Mutations in a nanobody designed against response regulator PleD

The target was response regulator PleD from Planctomycetia, possibly a single domain of it: MTKKVLDVGNCNPDHSSLTRLLKQNFEVDVLRAHGMRDTLDLLKSGDVDLVLVNRVMDRDGASGLEIIQKMKSNPELAAVPVMMITNYEDAQQSAIEAGAEPGFGKSALTLQSTLDKLEPFLEE

The starting nanobody, numbered sequentially rather than by an antibody scheme, was: QLQLVESGGGLVQAGGSMRLSCAASRNIDDVYMGWHRQAPGKQRELVAKITPLSIWYADSVKGRFTISRDNTKNTVYLQMNSLKVEDTAVYYCAALELSGRKLYWGQGTQVTVSS

A model of the two together, with the target as the first chain:
Amino acid sequence: MTKKVLDVGNCNPDHSSLTRLLKQNFEVDVLRAHGMRDTLDLLKSGDVDLVLVNRVMDRDGASGLEIIQKMKSNPELAAVPVMMITNYEDAQQSAIEAGAEPGFGKSALTLQSTLDKLEPFLEE
Amino acid sequence: QLQLVESGGGLVQAGGSMRLSCAASRNIDDVYMGWHRQAPGKQRELVAKITPLSIWYADSVKGRFTISRDNTKNTVYLQMNSLKVEDTAVYYCAALELSGRKLYWGQGTQVTVSS
């Protein structure tokens, strides 16, 4: 079964790199959002299996942590797994404390540890 | 269709312990099992969750509550120790159904903590 990943707030090059990683390793469709509103709309209308949210939104600089917090405070969305995309350790810890899964940074895209984190949610 | 049945709630004195159980009527996905609660006049809040990568607790219960699962019985548990009056709420379990990837909710079980 093809999994759905929602990529939130990443610029075109980073979106392309994430999409390449995901499609090379898993059977997935990648959806794209740029902020709070379109993220929430896509989550309500689709069966999203995993959300990857950038620390800072590409279009307006809004906080990715706020999207995680909104997801986890909404009982209908709290079960959707989410990871923050950032190399900053303190931002990863803040995301985890808000209810995210352990995420990864763009410097780690080729690492086995990144694939190990994705596998439980994306492997059939 | 998946049904989740909570049990184990009731009246308990502050400082006491209680274990909630949530039995699923058929197989549940191991991607998500969680407990939420709704106190009088408040919105439903996530209390604890267990996923393949993590166990997470809300700050208000950390160190006092323990979530666990037994996939052979399709059951998730919430062990609640050192209960406080503020823990009084209806507790709901949530789980994903393997075949439909839908999130399902139990009917809720009342936990009342008296001082």

All structures and binding outcomes here were computed predictions, not measurements.

The first variant, p.Tyr32Leu in CDR1, was predicted to strengthen binding relative to the starting design. Tyr32 had rested against target Ala79, whereas leucine met target Pro81 and Phe121, and binder Arg101 gained a contact with target Val48. A compact nonpolar side chain probably fitted this hydrophobic patch better. The mutation was carried forward.

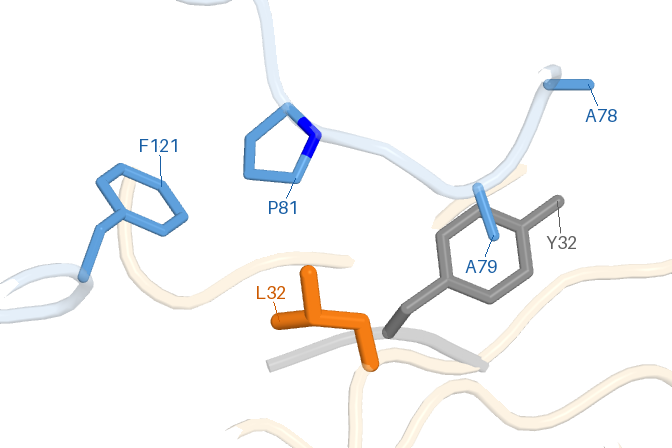
The p.Tyr32Leu site, with the old side chain in gray, the new one in orange, and target Ala78, Ala79, Pro81 and Phe121 in blue. Here and below, any dashes link polar atoms that lie close in one sampled model; the discussion ignores those that don't recur across predictions.

In CDR2, p.Ser54Lys greatly underperformed the best design so far in silico and was dropped. Ser54 had formed a hydrogen bond with target Glu101, and the variant could not be placed reliably on the target. Although lysine complements glutamate in charge, its length may have been unsuitable where a short hydroxyl side chain already reached.

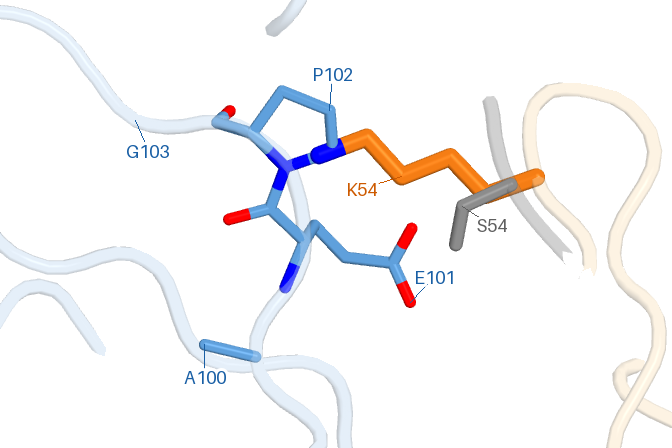
The p.Ser54Lys variant laid onto the earlier pose, near target Ala100, Glu101 and Pro102.

With p.Leu32Arg, predicted affinity decreased sharply, so leucine stayed. Its contacts with target Pro81 and Phe121 had been nonpolar, and the arginine variant had no dependable binding mode. Placing a charged group against those rings would plausibly cost hydration and give little in return.

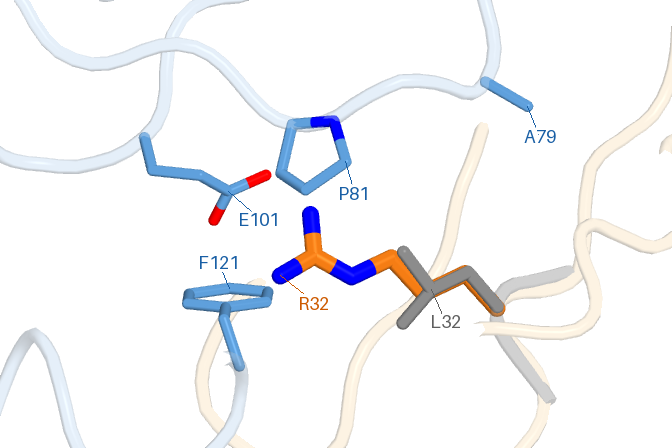
The p.Leu32Arg variant superimposed on the earlier pose, with target Pro81, Glu101 and Phe121.

The CDR3 mutation p.Arg101Asn was predicted to impair binding severely and was not kept. Binder Arg101 had lain along target Asp47, Val48 and Asp49, forming a hydrogen bond to the Asp47 backbone and a salt bridge with Asp49. The new arrangement was uncertain, but short, neutral asparagine presumably lacked the reach and charge for this acidic loop.

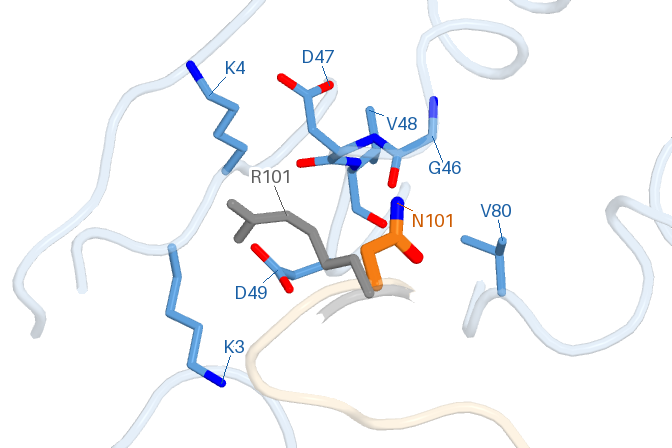
The p.Arg101Asn variant laid onto the earlier pose, beside target Asp47, Val48 and Asp49.

The variant p.Leu53Phe was expected to be a much weaker binder and was set aside. In CDR2, Leu53 had nestled among target Pro102, Lys117 and Phe121. Phenylalanine is also hydrophobic, yet it gave no trustworthy model of the complex, suggesting that size and shape mattered here as well.

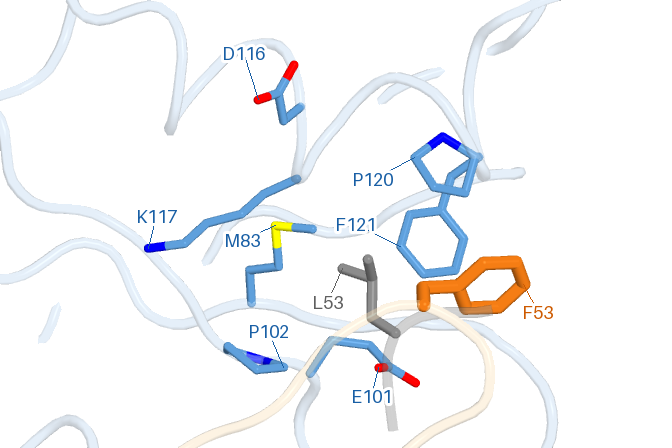
Close-up of p.Leu53Phe among target Pro102, Lys117, Pro120 and Phe121.

At the neighboring position, p.Pro52Phe was predicted to weaken binding greatly, and proline was retained. Pro52 had sat against target Pro120 and Phe121, while the placement of phenylalanine remained unresolved. The mutation both added bulk and released a backbone constraint, either of which could have disturbed the fit of CDR2.

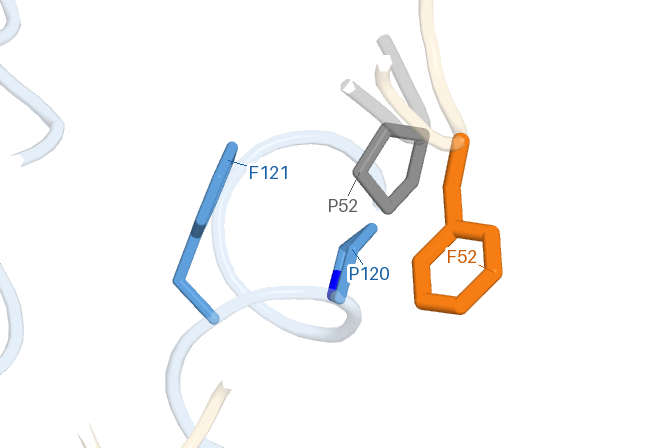
Close-up of p.Pro52Phe with target Pro120 and Phe121.

In CDR3, p.Leu103Arg underperformed by a wide margin in silico and was discarded. Binder Leu103 had leaned on target Glu76, so a salt bridge might have seemed possible, but no reliable complex emerged. Leucine may have supplied a close fit that a long, charged side chain could not reproduce.

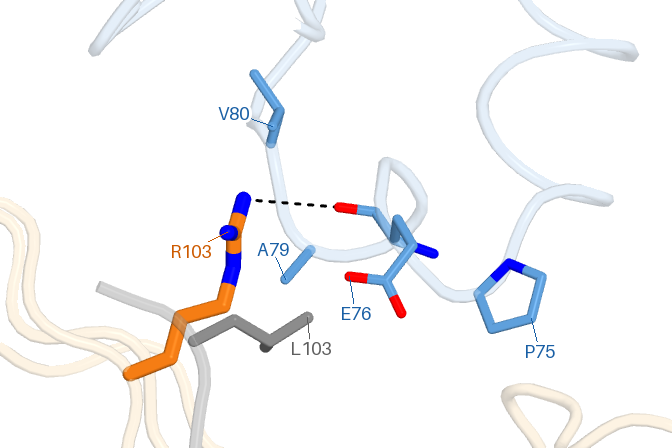
The p.Leu103Arg site with target Pro75, Glu76, Ala79 and Val80.

Predicted affinity decreased steeply with p.Ser99Asp, also in CDR3, and serine stayed. Binder Ser99 had only grazed target Met1 and Lys3, whereas aspartate formed a salt bridge with Lys3. These contacts did not explain the loss, a reminder that an attractive new pair need not improve the whole interface.

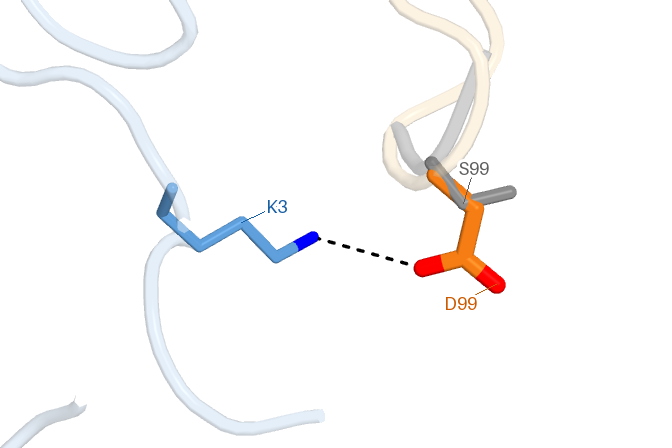
Close-up of p.Ser99Asp with target Lys3.

Back in CDR2, p.Ser54Phe was predicted to impair binding heavily and was rejected. Phenylalanine has no hydroxyl to replace the hydrogen bond from serine to target Glu101. Its own contacts could not be established, but a large nonpolar ring was probably a poor neighbor for that carboxylate.

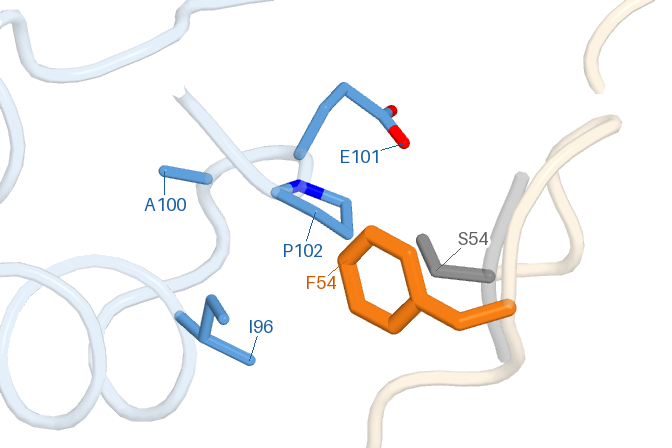
The p.Ser54Phe site with target Ile96, Ala100, Glu101 and Pro102.

The variant p.Ser54Tyr was expected to be a far weaker binder than the best design so far, which kept its serine. Tyrosine offered a hydroxyl for target Glu101, but at the far end of a ring, and no convincing pose resulted. Together with lysine and phenylalanine, it suggested that this position needed a small hydrogen bond donor.

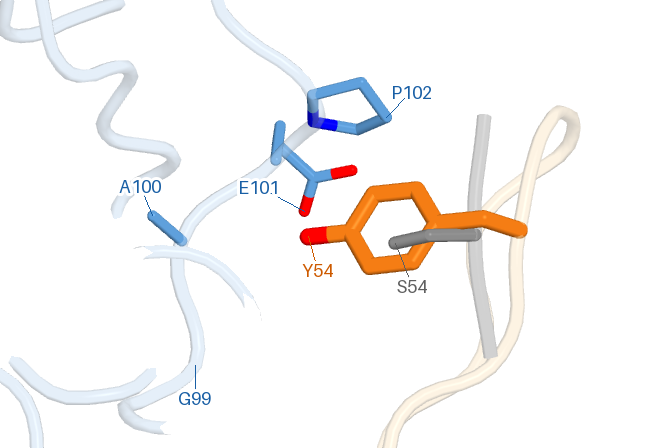
The p.Ser54Tyr variant superimposed on the earlier pose, near target Gly99, Ala100, Glu101 and Pro102.

The CDR1 charge reversal p.Asp30Lys outperformed the best design so far in silico and was carried forward. Asp30 had made no consistent contact, and lysine only brushed target Glu123 and Glu124. The benefit may have been electrostatic, since a positive charge near the target's acidic C terminus can help without tight packing.

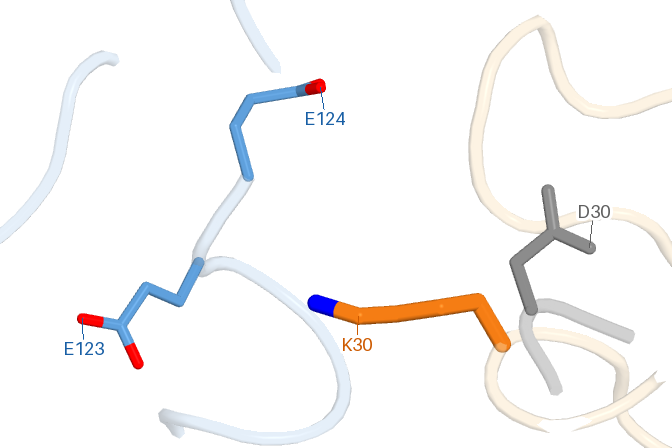
Close-up of p.Asp30Lys with target Glu123 and Glu124.

On that background, p.Pro52Leu was predicted to weaken binding substantially and was dropped. Proline had been in contact with target Pro120 and Phe121, and the leucine variant found no well-defined position. With phenylalanine faring similarly, the compact ring or rigid backbone of proline seemed to matter more than hydrophobicity alone.

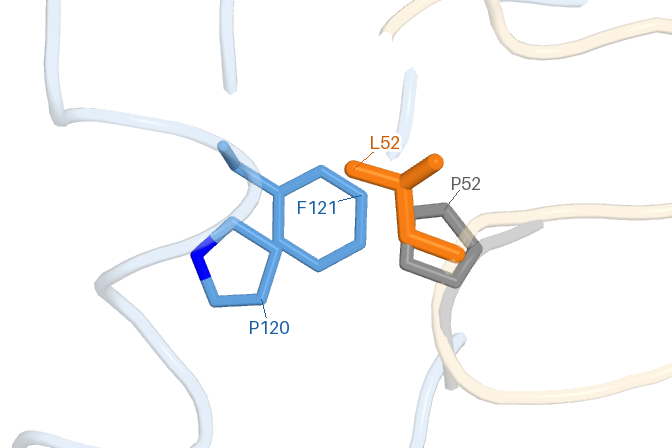
The p.Pro52Leu site beside target Pro120 and Phe121.

With p.Thr51Gly in CDR2, predicted affinity decreased greatly, so threonine remained. Thr51 had both touched target Glu101 and formed a hydrogen bond with it. The variant's pose was uncertain, but glycine has no side chain for either role and may also have loosened the loop.

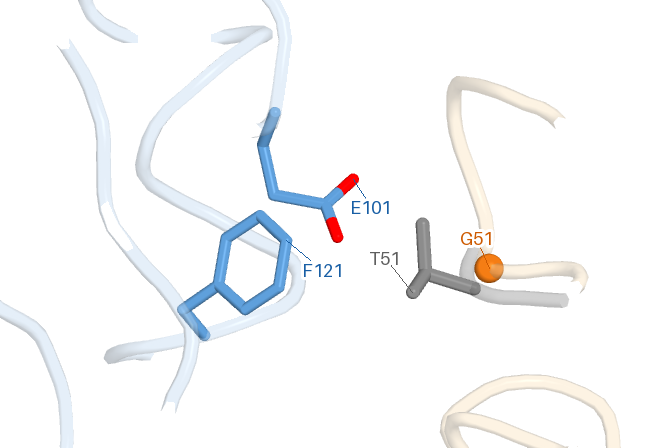
Close-up of p.Thr51Gly with target Glu101 and Phe121.

The mutation p.Arg101Ile strongly underperformed in silico and was not adopted. In the best design so far, binder Arg101 lay against target Asp47 and Val48 and donated a hydrogen bond to the Val48 backbone. Isoleucine, like asparagine, yielded no credible complex, which pointed to a need for a long, positively charged donor.

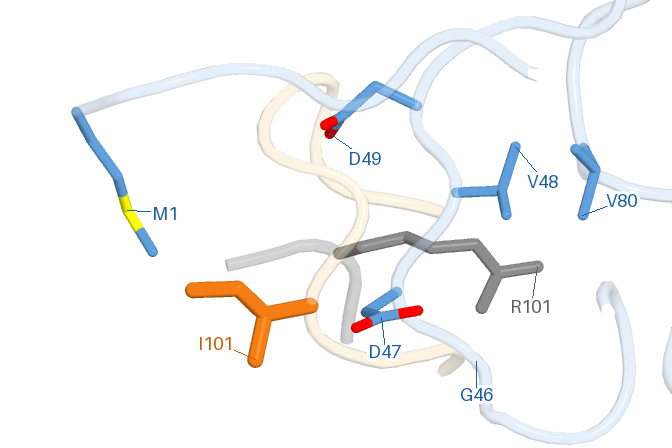
The p.Arg101Ile site with target Met1, Asp47, Val48 and Asp49.

The variant p.Leu53Tyr was predicted to impair binding severely, and leucine was kept. The contacts of Leu53 with target Pro102, Lys117 and Phe121 gave way to an undetermined arrangement. Both aromatic replacements had now behaved alike, so this site probably accommodated a branched aliphatic group better than a broad, flat ring.

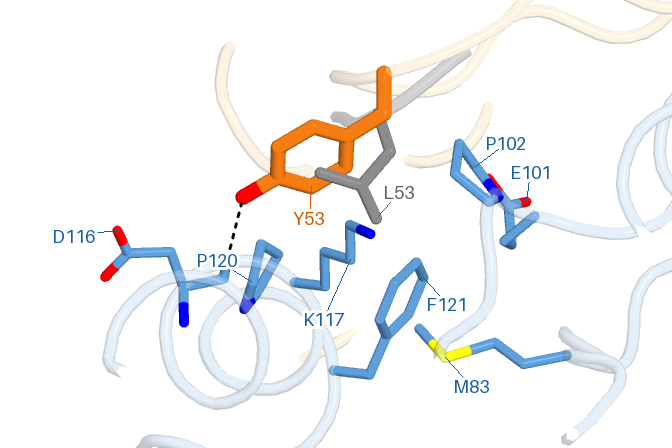
Close-up of p.Leu53Tyr among target Pro102, Lys117, Pro120 and Phe121.

In CDR3, p.Leu96Arg was predicted to improve binding and became part of the best design so far. Binder Leu96 had touched target Ala79. Arginine preserved that contact, extended it to target Val80 and formed a hydrogen bond with the backbone of target Val48. Its hydrocarbon stem apparently took over the role of leucine while its polar tip reached an additional partner.

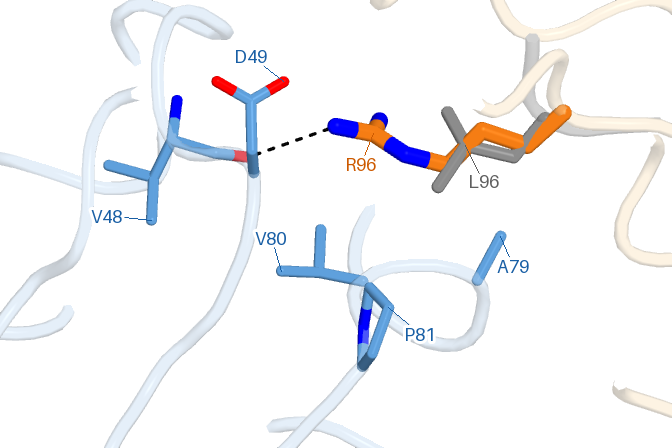
The p.Leu96Arg site with target Val48, Asp49, Ala79 and Val80.

Predicted affinity increased with p.Gly100Thr, another CDR3 mutation, and it too was carried forward. Glycine and threonine each made only glancing contact with target Met1, and binder Leu98 lost its packing against target Phe121. The contacts therefore did not account for the gain, although threonine may have restrained the loop in a useful shape.

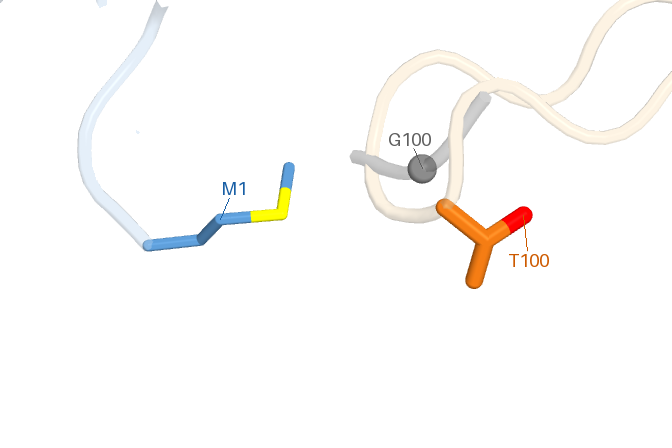
Close-up of p.Gly100Thr with target Met1.

The variant p.Arg96Gln was expected to be a much weaker binder and was discarded. Glutamine still touched target Ala79 but lost the Val80 contact and the hydrogen bond to the Val48 backbone. Elsewhere, binder His36 and Trp105 parted from target Pro75, binder Leu103 left target Glu76, and binder Lys49 came close to the similarly charged target Lys72. Glutamine, like leucine, may have been too short to anchor this part of the interface as arginine did.

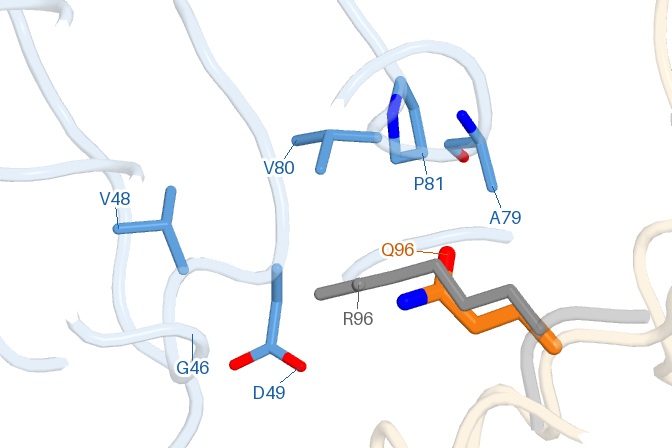
The p.Arg96Gln site with target Val48, Asp49, Ala79 and Val80.

In CDR2, p.Thr51Glu was predicted to weaken binding sharply and was not kept. Threonine had formed a hydrogen bond with target Glu101 and packed against both it and Phe121. Glutamate still touched Glu101 but set one negative charge beside another, a likely source of repulsion. Binder Leu32 also lost target Phe121, while binder Leu53 exchanged its contact with target Pro120 for one with Glu101.

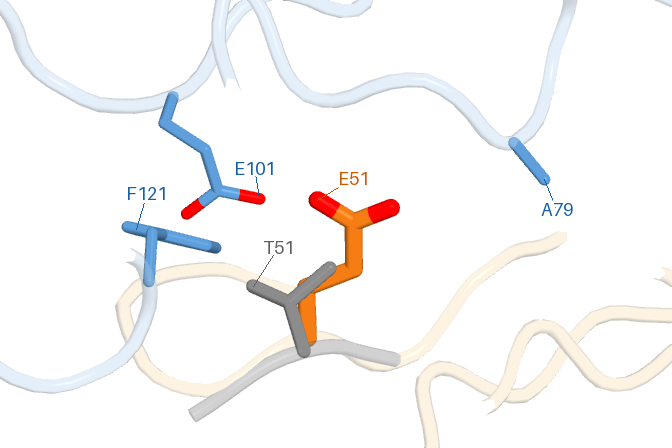
Close-up of p.Thr51Glu with target Ala79, Glu101 and Phe121.

The best design overall carried p.Asp30Lys + p.Tyr32Leu + p.Leu96Arg + p.Gly100Thr. It far outperformed the starting nanobody in silico, and its interface was modelled with confidence.

Its sequence was: QLQLVESGGGLVQAGGSMRLSCAASRNIDKVLMGWHRQAPGKQRELVAKITPLSIWYADSVKGRFTISRDNTKNTVYLQMNSLKVEDTAVYYCAARELSTRKLYWGQGTQVTVSS

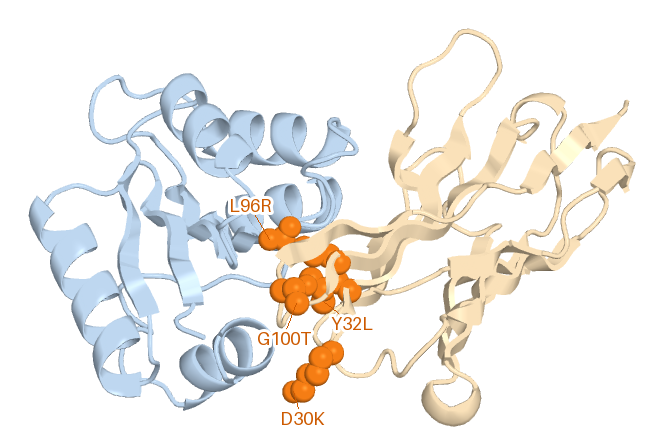
The whole final complex, with the target in pale blue, the binder in pale orange and side chains that differ from the start as orange spheres.

Against this target, the predictions favored compact nonpolar side chains around target Phe121. Binder Leu32, Pro52 and Leu53 all met that ring and between them covered target Pro81, Pro102, Lys117 and Pro120. At target Glu101, they favored the short hydroxyl side chains of binder Thr51 and Ser54, accompanied by a salt bridge from binder Lys49.

Along the target loop from Asp47 to Asp49, the models preferred long, positive donors: binder Arg96 and Arg101 both formed hydrogen bonds with the backbone, and Arg101 also paired with Asp49. Binder Leu103 was preferred to arginine against target Glu76, while Lys30 and Thr100 helped despite minimal contact. Binder His36, Arg44 and Trp105 met target Pro75, and binder Trp56 lay along target Glu97 to Gly99, although no mutation tested these positions.

The predictions argued against extra bulk at binder positions 52 to 54, arginine at 32 or 103, glycine or glutamate at 51, aspartate at 99, and shorter, neutral side chains at 96 or 101. They favored added positive charge where it could reach the target backbone while preserving packing, or sit loosely near the acidic terminus, but a nearby opposite charge was not enough by itself.